# Editing a nanobody against a Kribbella PemK/MazF family toxin

The target was a type II toxin-antitoxin system PemK/MazF family toxin from Kribbella.

Target sequence: MSGPTEEVPAMSLLGVPVRRPAIQTAYWMPHELYDETDDRDHPVLVVSVDEVTRMAQVVTRTSNVGAGGPRAVSHPPEPQLQLDKPGWWRVFKRHHVPWVHFADEDVDVLGKIDAKTWERVLQALTGTEGPL

Starting nanobody, numbered sequentially along the chain: QVQLQESGGGLVQPGGSLRLSCAASGDISSIFAVGWYRQAPGHQRELVAVKLEGRRPKYTESVKGRFTISRDNARKMVYLQMNSLKPEDTAVYYCNAGTLAAVLLGLEDGNYWGQGTQVTVSS

The two are predicted to dock like this:
Amino acid sequence: MSGPTEEVPAMSLLGVPVRRPAIQTAYWMPHELYDETDDRDHPVLVVSVDEVTRMAQVVTRTSNVGAGGPRAVSHPPEPQLQLDKPGWWRVFKRHHVPWVHFADEDVDVLGKIDAKTWERVLQALTGTEGPL
Amino acid sequence: QVQLQESGGGLVQPGGSLRLSCAASGDISSIFAVGWYRQAPGHQRELVAVKLEGRRPKYTESVKGRFTISRDNARKMVYLQMNSLKPEDTAVYYCNAGTLAAVLLGLEDGNYWGQGTQVTVSS
């Protein structure tokens, strides 16, 4: 075998699925996939998608009153997205998630959040961590 | 740059166990994915097990419940514990490791292979 750069079967590490996430879209994913130091899962919202690095930035949703942190963005229940309780987007902390994690079988697409809430999220992200 | 070296292969009877080891040298801090592949004579190389950072291991169907992949970053080791071995598990086993960029972008740079270790299961 000559080496990994030549004649490597398509099913080496290149066979690992990669899925482009959708901006403005909420997902359910295990916390290990966005923050391995967290102790519980949260819905996440994709706030940016980087085509060059194949990374995304997400923020988490909490339904625990007062746990939203600075500049939290309220989000009424949106049952079509399986978000049955009022919640808050924790815009003060973005998580960097590689596209490969969106292809994980334990990840569910919840759907695109309403435009009014999305506009409030974008406004709240202005002036936080660097560019989206 | 990472170099991989497998060990622990050998001859074992059906139903037996072996533990394959893969020693990594170089800077492993950038390694996102580790895996094991196998190739029997006259067959294509096939995935056996893969472990991505932050995800549970995945296994090919024929080895589920019998094989376990693990990674020890402190010792720079990747392991494959193989239990309940069958004659059809006979193959050369290769250790594979890749950076996040190699996985995400399909790059040859950052995709590393060992030289293989022979496992033979026969009565």

All structures and binding effects described here were computed predictions, not laboratory measurements.

## Trial 1: L104V

According to the prediction, L104V made the binder worse at holding the target. Leu104 in CDR3 had rested against target Arg54, Pro98 and Val100, with a backbone hydrogen bond to Arg54. The valine variant could not be placed reliably, perhaps because a shorter, β-branched side chain could not span this patch. Leucine was retained.

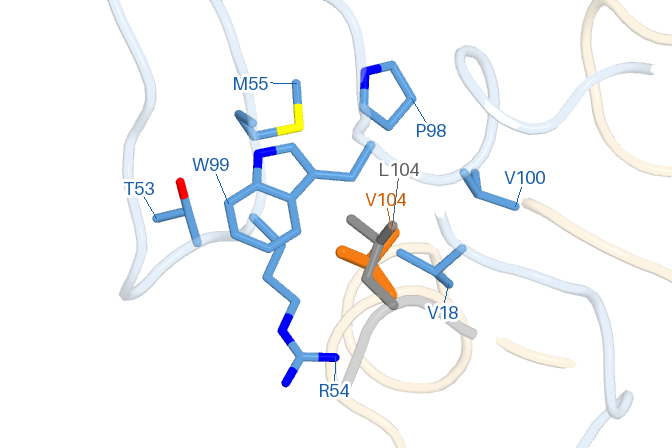
L104V near target Arg54, Pro98 and Val100, with the old side chain in gray, the new one in orange and target residues in blue. Throughout, dashed lines are the polar contacts of just the one model drawn; the discussion ignores those that don't recur across predictions.

## Trial 2: L105F

For L105F, the prediction was enhanced binding. Leu105 in CDR3 had contacted only target Arg54, whereas phenylalanine reached Thr53 as well. The broad ring probably covered more of the nonpolar portions of these polar residues. The edit entered the running best.

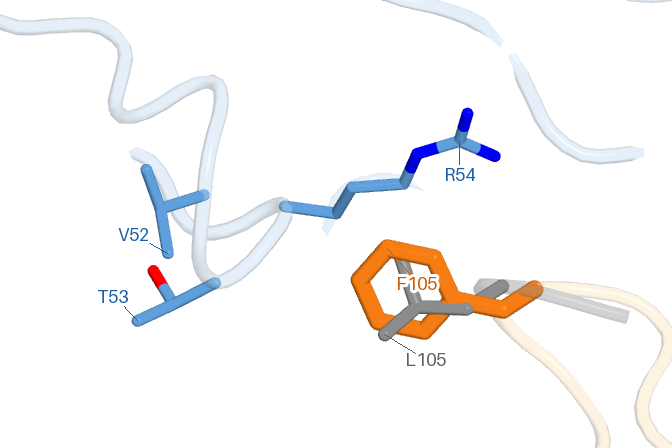
L105F beside target Val52, Thr53 and Arg54.

## Trial 3: N96K

When N96K was tried, modelled binding dropped sharply. Asn96, at the base of CDR3, had lain against target Leu14, and the lysine variant yielded no dependable binding arrangement. A longer, charged side chain may have been hard to accommodate beside that leucine. Asparagine stayed.

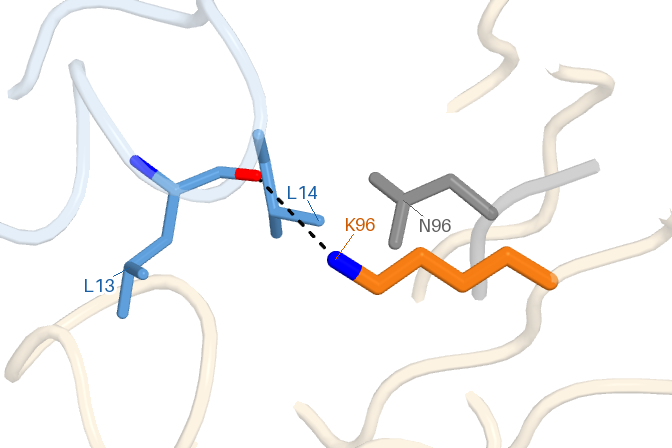
N96K with target Leu13 and Leu14.

## Trial 4: R56K

The binder with R56K was predicted to outbind the running best. Arg56 in CDR2 had only grazed target Asp106, while lysine formed a salt bridge with it. Since both are positive, the gain probably reflected better placement of the charge. The edit was kept, although framework Tyr37 lost its hydrogen bond to the backbone of target Leu13.

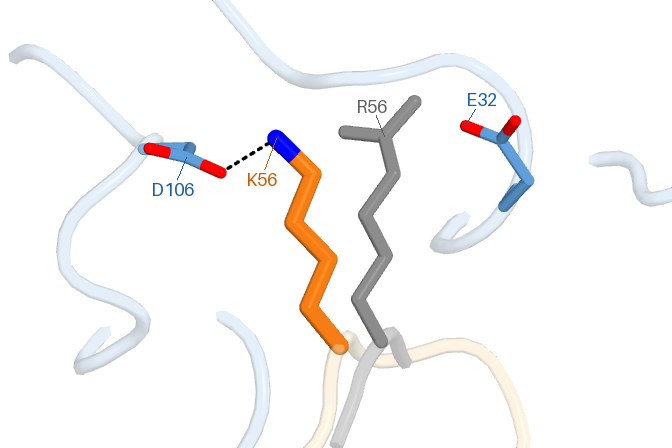
R56K near target Glu32 and Asp106.

## Trial 5: R55H

By prediction, R55H left the binder about as good at holding the target. Arg55 in CDR2 had contacted target Leu33 and His101, hydrogen-bonded to the Val100 backbone and formed a salt bridge with Asp104. Histidine touched the same residues and hydrogen-bonded to His101 and Asp104, while binder Lys58 took up a salt bridge to Asp104. These exchanges may have cancelled out, and arginine remained.

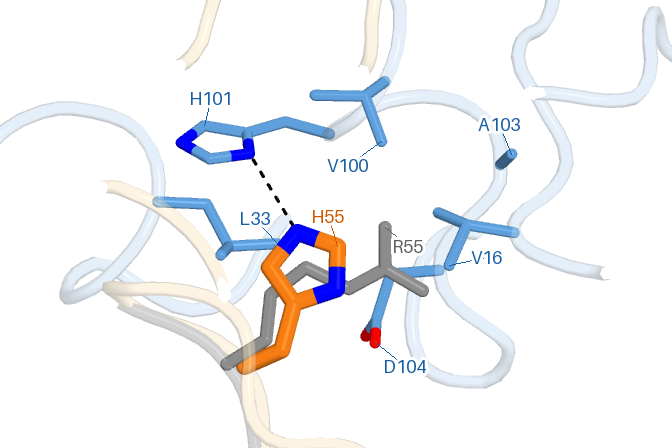
R55H among target Leu33, Val100, His101 and Asp104.

## Trial 6: V50K

For V50K, the prediction was greatly reduced binding. Val50 in CDR2 had made a hydrophobic contact with target Val16, and with lysine the complex could not be modelled with confidence. The cost of burying an unpaired charge was a plausible cause. The edit was discarded.

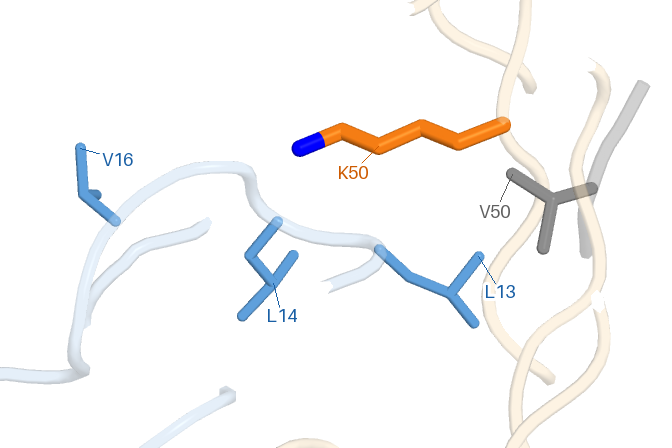
V50K near target Leu13, Leu14 and Val16.

## Trial 7: F105R

With F105R, computed binding fell. Arginine stayed against target Arg54 and hydrogen-bonded to the Val52 backbone, but gave up the ring's contact with Thr53. Binder Val103 also parted from target Val100. Lost packing, and a positive charge beside target Arg54, may have outweighed the new bond. Phenylalanine was retained.

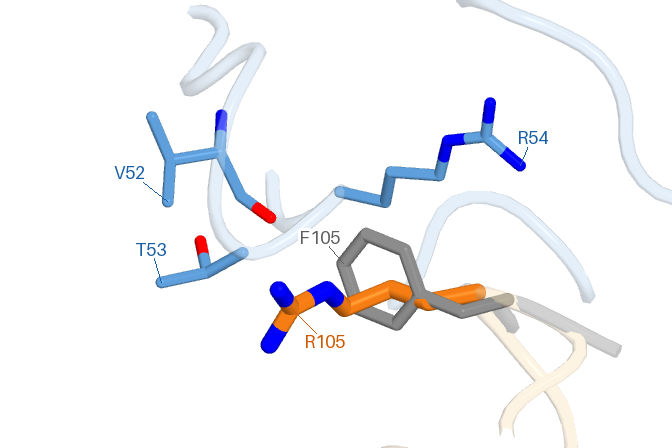
F105R beside target Val52, Thr53 and Arg54.

## Trial 8: F105L

The binder with F105L, a return to the starting residue, was predicted to underperform the running best. Leucine again met target Arg54 without reaching Thr53, although binder Tyr37 recovered its hydrogen bond to the target Leu13 backbone. This supported the inference that the ring's wider coverage mattered, and Phe105 stayed.

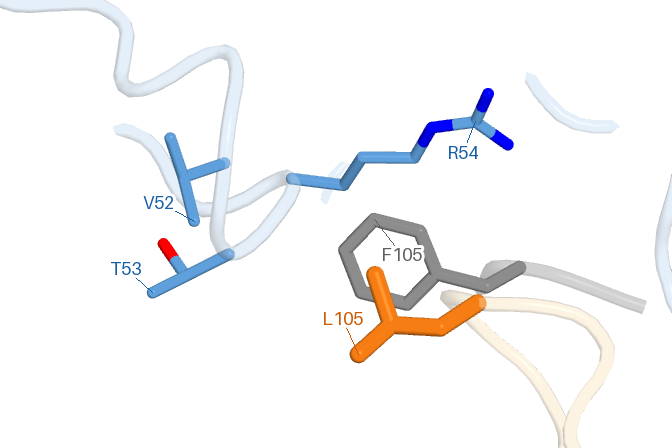
F105L with target Val52, Thr53 and Arg54.

## Trial 9: R55I + G98S

According to the prediction, R55I + G98S made the binder much worse at holding the target. Of arginine's target partners, isoleucine kept only His101. In CDR3, Gly98 had brushed target Leu13, whereas serine made no consistent contact. Binder Lys58 gained a salt bridge to target Asp104, but Phe32 in CDR1 lost its packing against target His101. Neither edit could be blamed alone, and both were dropped.

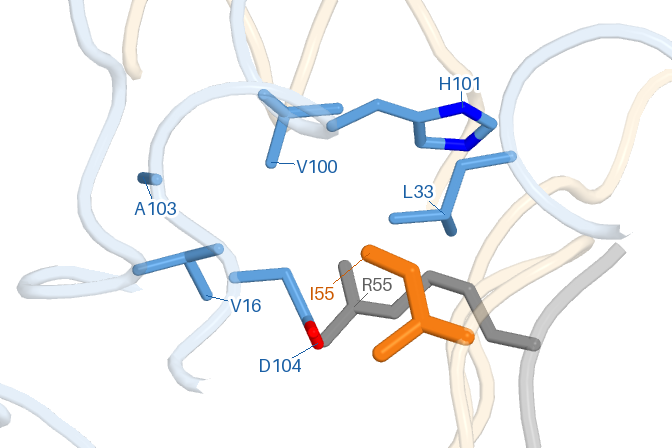
R55I among target Leu33, Val100, His101 and Asp104.

## Trial 10: G54K

The predicted effect of G54K was stronger binding. Gly54 in CDR2 had scarcely met target Glu32 and Leu33, while lysine extended to lie against Glu36. A positive side chain probably suited this acidic patch, even though no salt bridge appeared. Binder Tyr37 also gained a hydrogen bond to the backbone of target Gly15. The edit was carried forward.

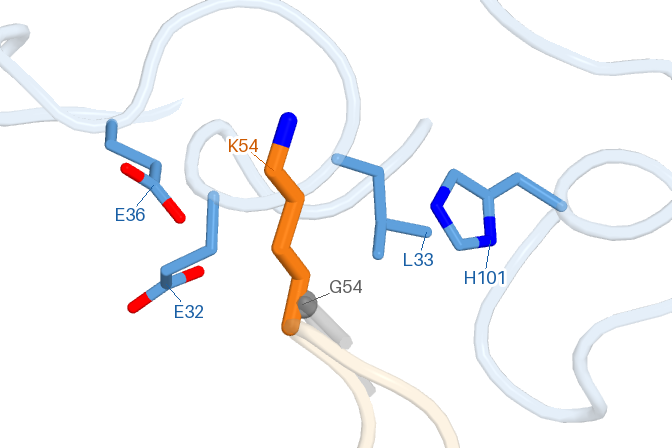
G54K near target Glu32, Leu33 and Glu36.

## Trial 11: L107W

When L107W was tried, modelled binding held roughly steady. Leu107 in CDR3 had made glancing contact with target Leu13, and tryptophan made similarly faint contact with Ser12. The larger ring apparently found little surface to cover, and leucine remained.

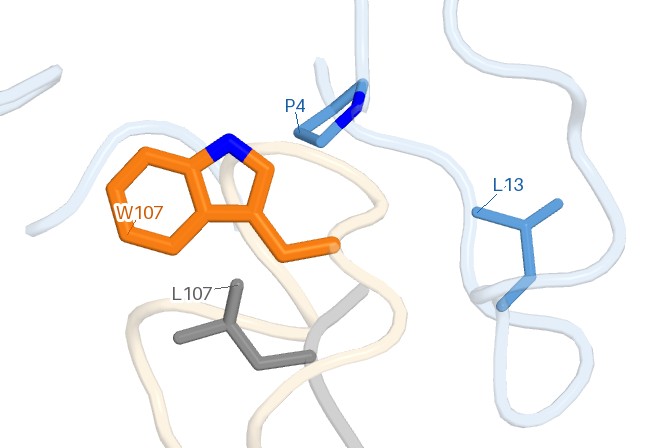
L107W with target Pro4 and Leu13.

## Trial 12: R55K

The binder with R55K was predicted to fall far short of the running best. Lysine preserved the contacts with target Leu33 and His101 and the salt bridge to Asp104, but not the hydrogen bond to the Val100 backbone. Binder Phe32 again lost contact with target His101. Conserving the charge was evidently insufficient, and the edit was rejected.

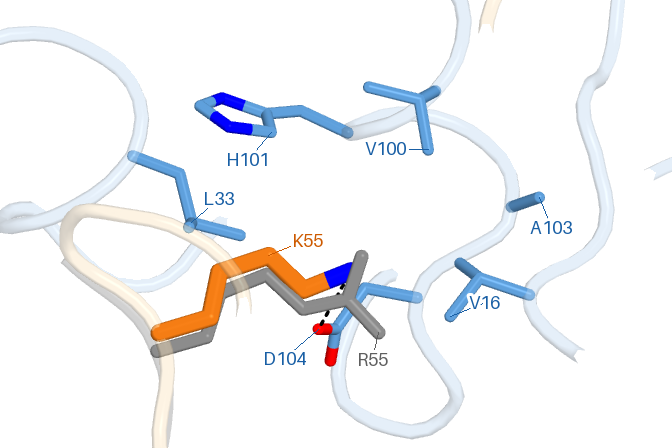
R55K among target Leu33, Val100, His101 and Asp104.

## Trial 13: R55A + G98A

By prediction, R55A + G98A made the binder better at holding the target, and both edits were kept. Ala55 lacked arginine's hydrogen bond and salt bridge and only skimmed target Leu33, His101 and Asp104. Gly98 had lightly touched target Leu14, whereas Ala98 had no stable partner. Binder Tyr37 lost its bond to target Gly15, and binder Asn111 its contact with target Leu13.

The contacts did not explain the gain, and neither edit was tested alone. Arginine's polar bonds were nonetheless dispensable in this pairing. Binder Phe32 stayed against target His101, unlike in trials 9 and 12, so that contact may have mattered more.

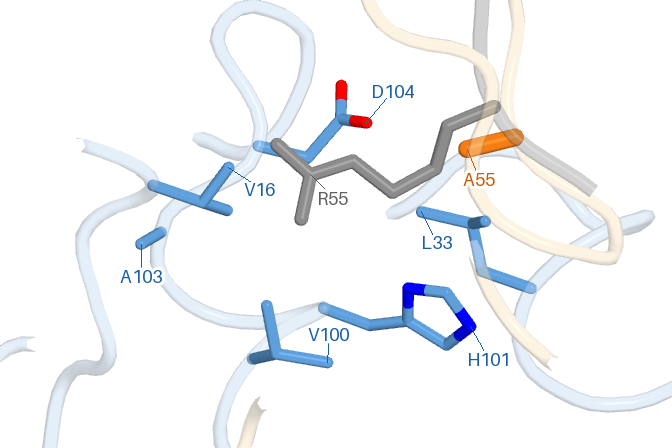
R55A among target Leu33, Val100, His101 and Asp104.

## Trial 14: G106E

For G106E, the prediction was essentially unchanged binding. Gly106 in CDR3 had hardly reached target Met11 and Ser12, while glutamate settled against Ser12 and Leu13. Without a charged partner for the carboxylate, the added contact may have been worth little. Glycine stayed.

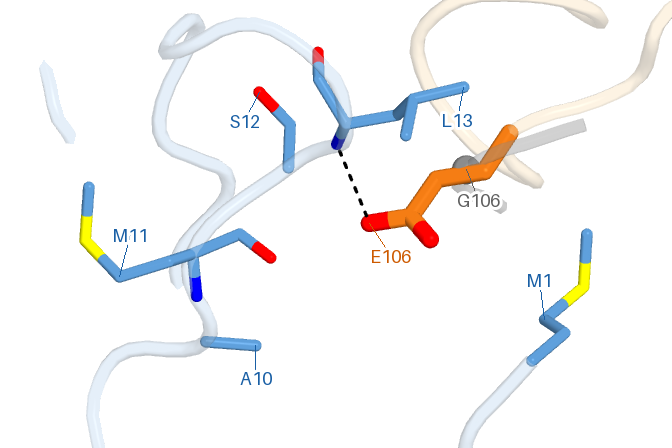
G106E beside target Met11, Ser12 and Leu13.

## Trial 15: D109E

With D109E, computed binding stayed about level. Neither acidic residue made lasting contact with the target from this CDR3 position, which probably explained why the extra length had little effect. Aspartate was retained.

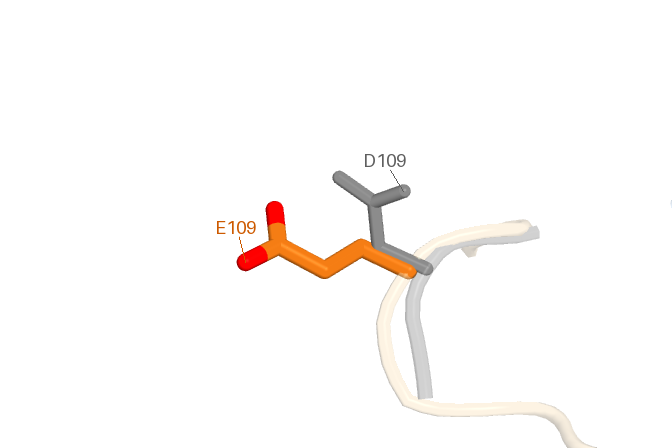
D109E, with no target residue close enough to be drawn.

## Trial 16: L100N

The binder with L100N was predicted to underperform the running best by a wide margin. Leu100 in CDR3 had sat against target Pro98, whereas asparagine found no steady partner and the binder shifted. Binder Leu104 left target Arg54 and hydrogen-bonded through its backbone to target Ser12 and Leu13. Binder Val103 lost target Val100, and binder Phe32 met target Pro98. Leu100, which was retained, therefore appeared to be a hydrophobic anchor for the loop.

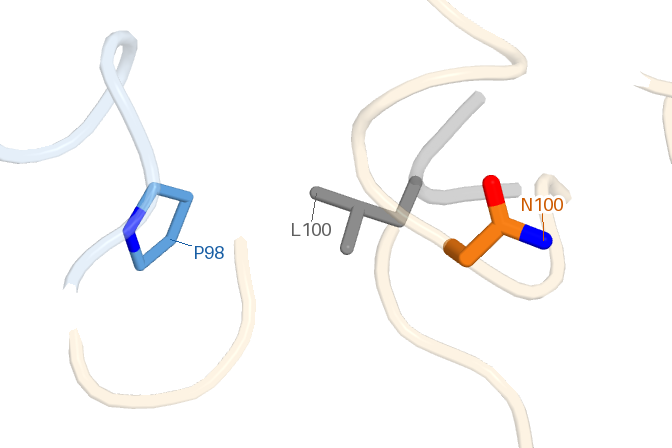
L100N beside target Pro98.

## Trial 17: L100F

According to the prediction, L100F made the binder much worse at holding the target. Phenylalanine kept the contact with target Pro98 and added Met55, but binder Val103 and Leu104 lost target Val100 and Trp99, respectively. The bulkier ring may have displaced its neighbours, suggesting that shape mattered alongside hydrophobicity. Leucine stayed.

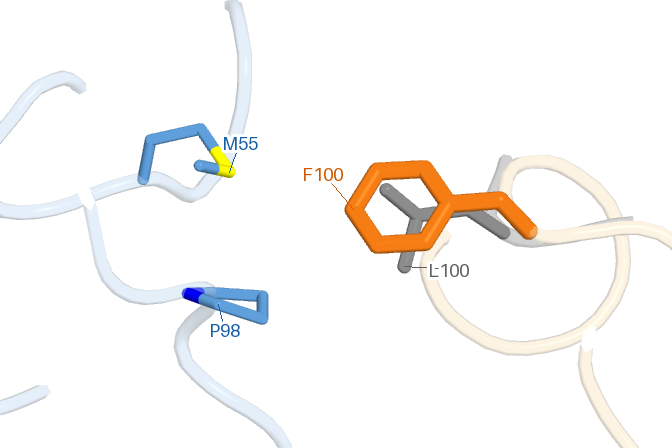
L100F beside target Met55 and Pro98.

## The resulting design and the target's preferences

The overall best design carried G54K + R55A + R56K + G98A + L105F. Its predicted binding was far better than that of the start, with moderate confidence in the modelled interface.

Final sequence: QVQLQESGGGLVQPGGSLRLSCAASGDISSIFAVGWYRQAPGHQRELVAVKLEKAKPKYTESVKGRFTISRDNARKMVYLQMNSLKPEDTAVYYCNAATLAAVLFGLEDGNYWGQGTQVTVSS

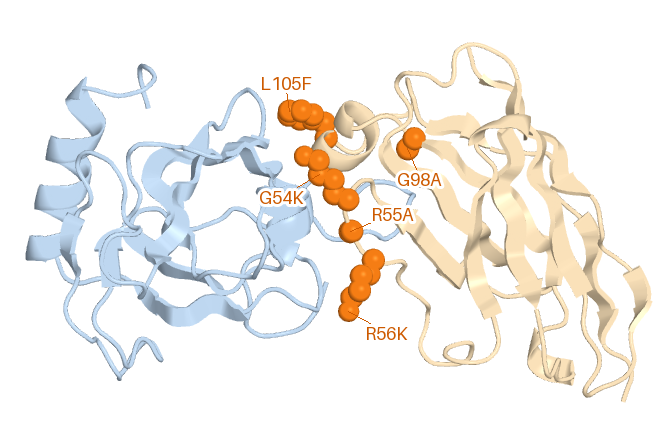
The whole final complex, with the target in pale blue, the binder in pale orange and side chains differing from the start as orange spheres.

The predictions favored a closely fitted, hydrophobic CDR3. Binder Leu100 lay on target Pro98, Val103 on target Val100, and Leu104 across target Arg54, Pro98, Trp99 and Val100, with a backbone hydrogen bond to Arg54. At binder position 105, phenylalanine covered target Thr53 and Arg54 and was preferred to leucine or arginine.

Elsewhere, binder Phe32 met target Val100 and His101, and the aliphatic binder residues Val50 and Leu52 met target Val16. Hydrogen bonds joined binder Tyr37 to the target Leu14 backbone, and the binder Glu53 backbone to target His101. Lysines were favored at binder positions 54 and 56, facing target Glu36 and Asp106. Alanines at binder positions 55 and 98 were supported only as a pair, and the edits at 106, 107 and 109 made little difference.

The predictions argued against lysine at binder positions 50, 55 and 96, against shortening Leu104 to valine, and against replacing Leu100 with either a small polar residue or a bulky ring.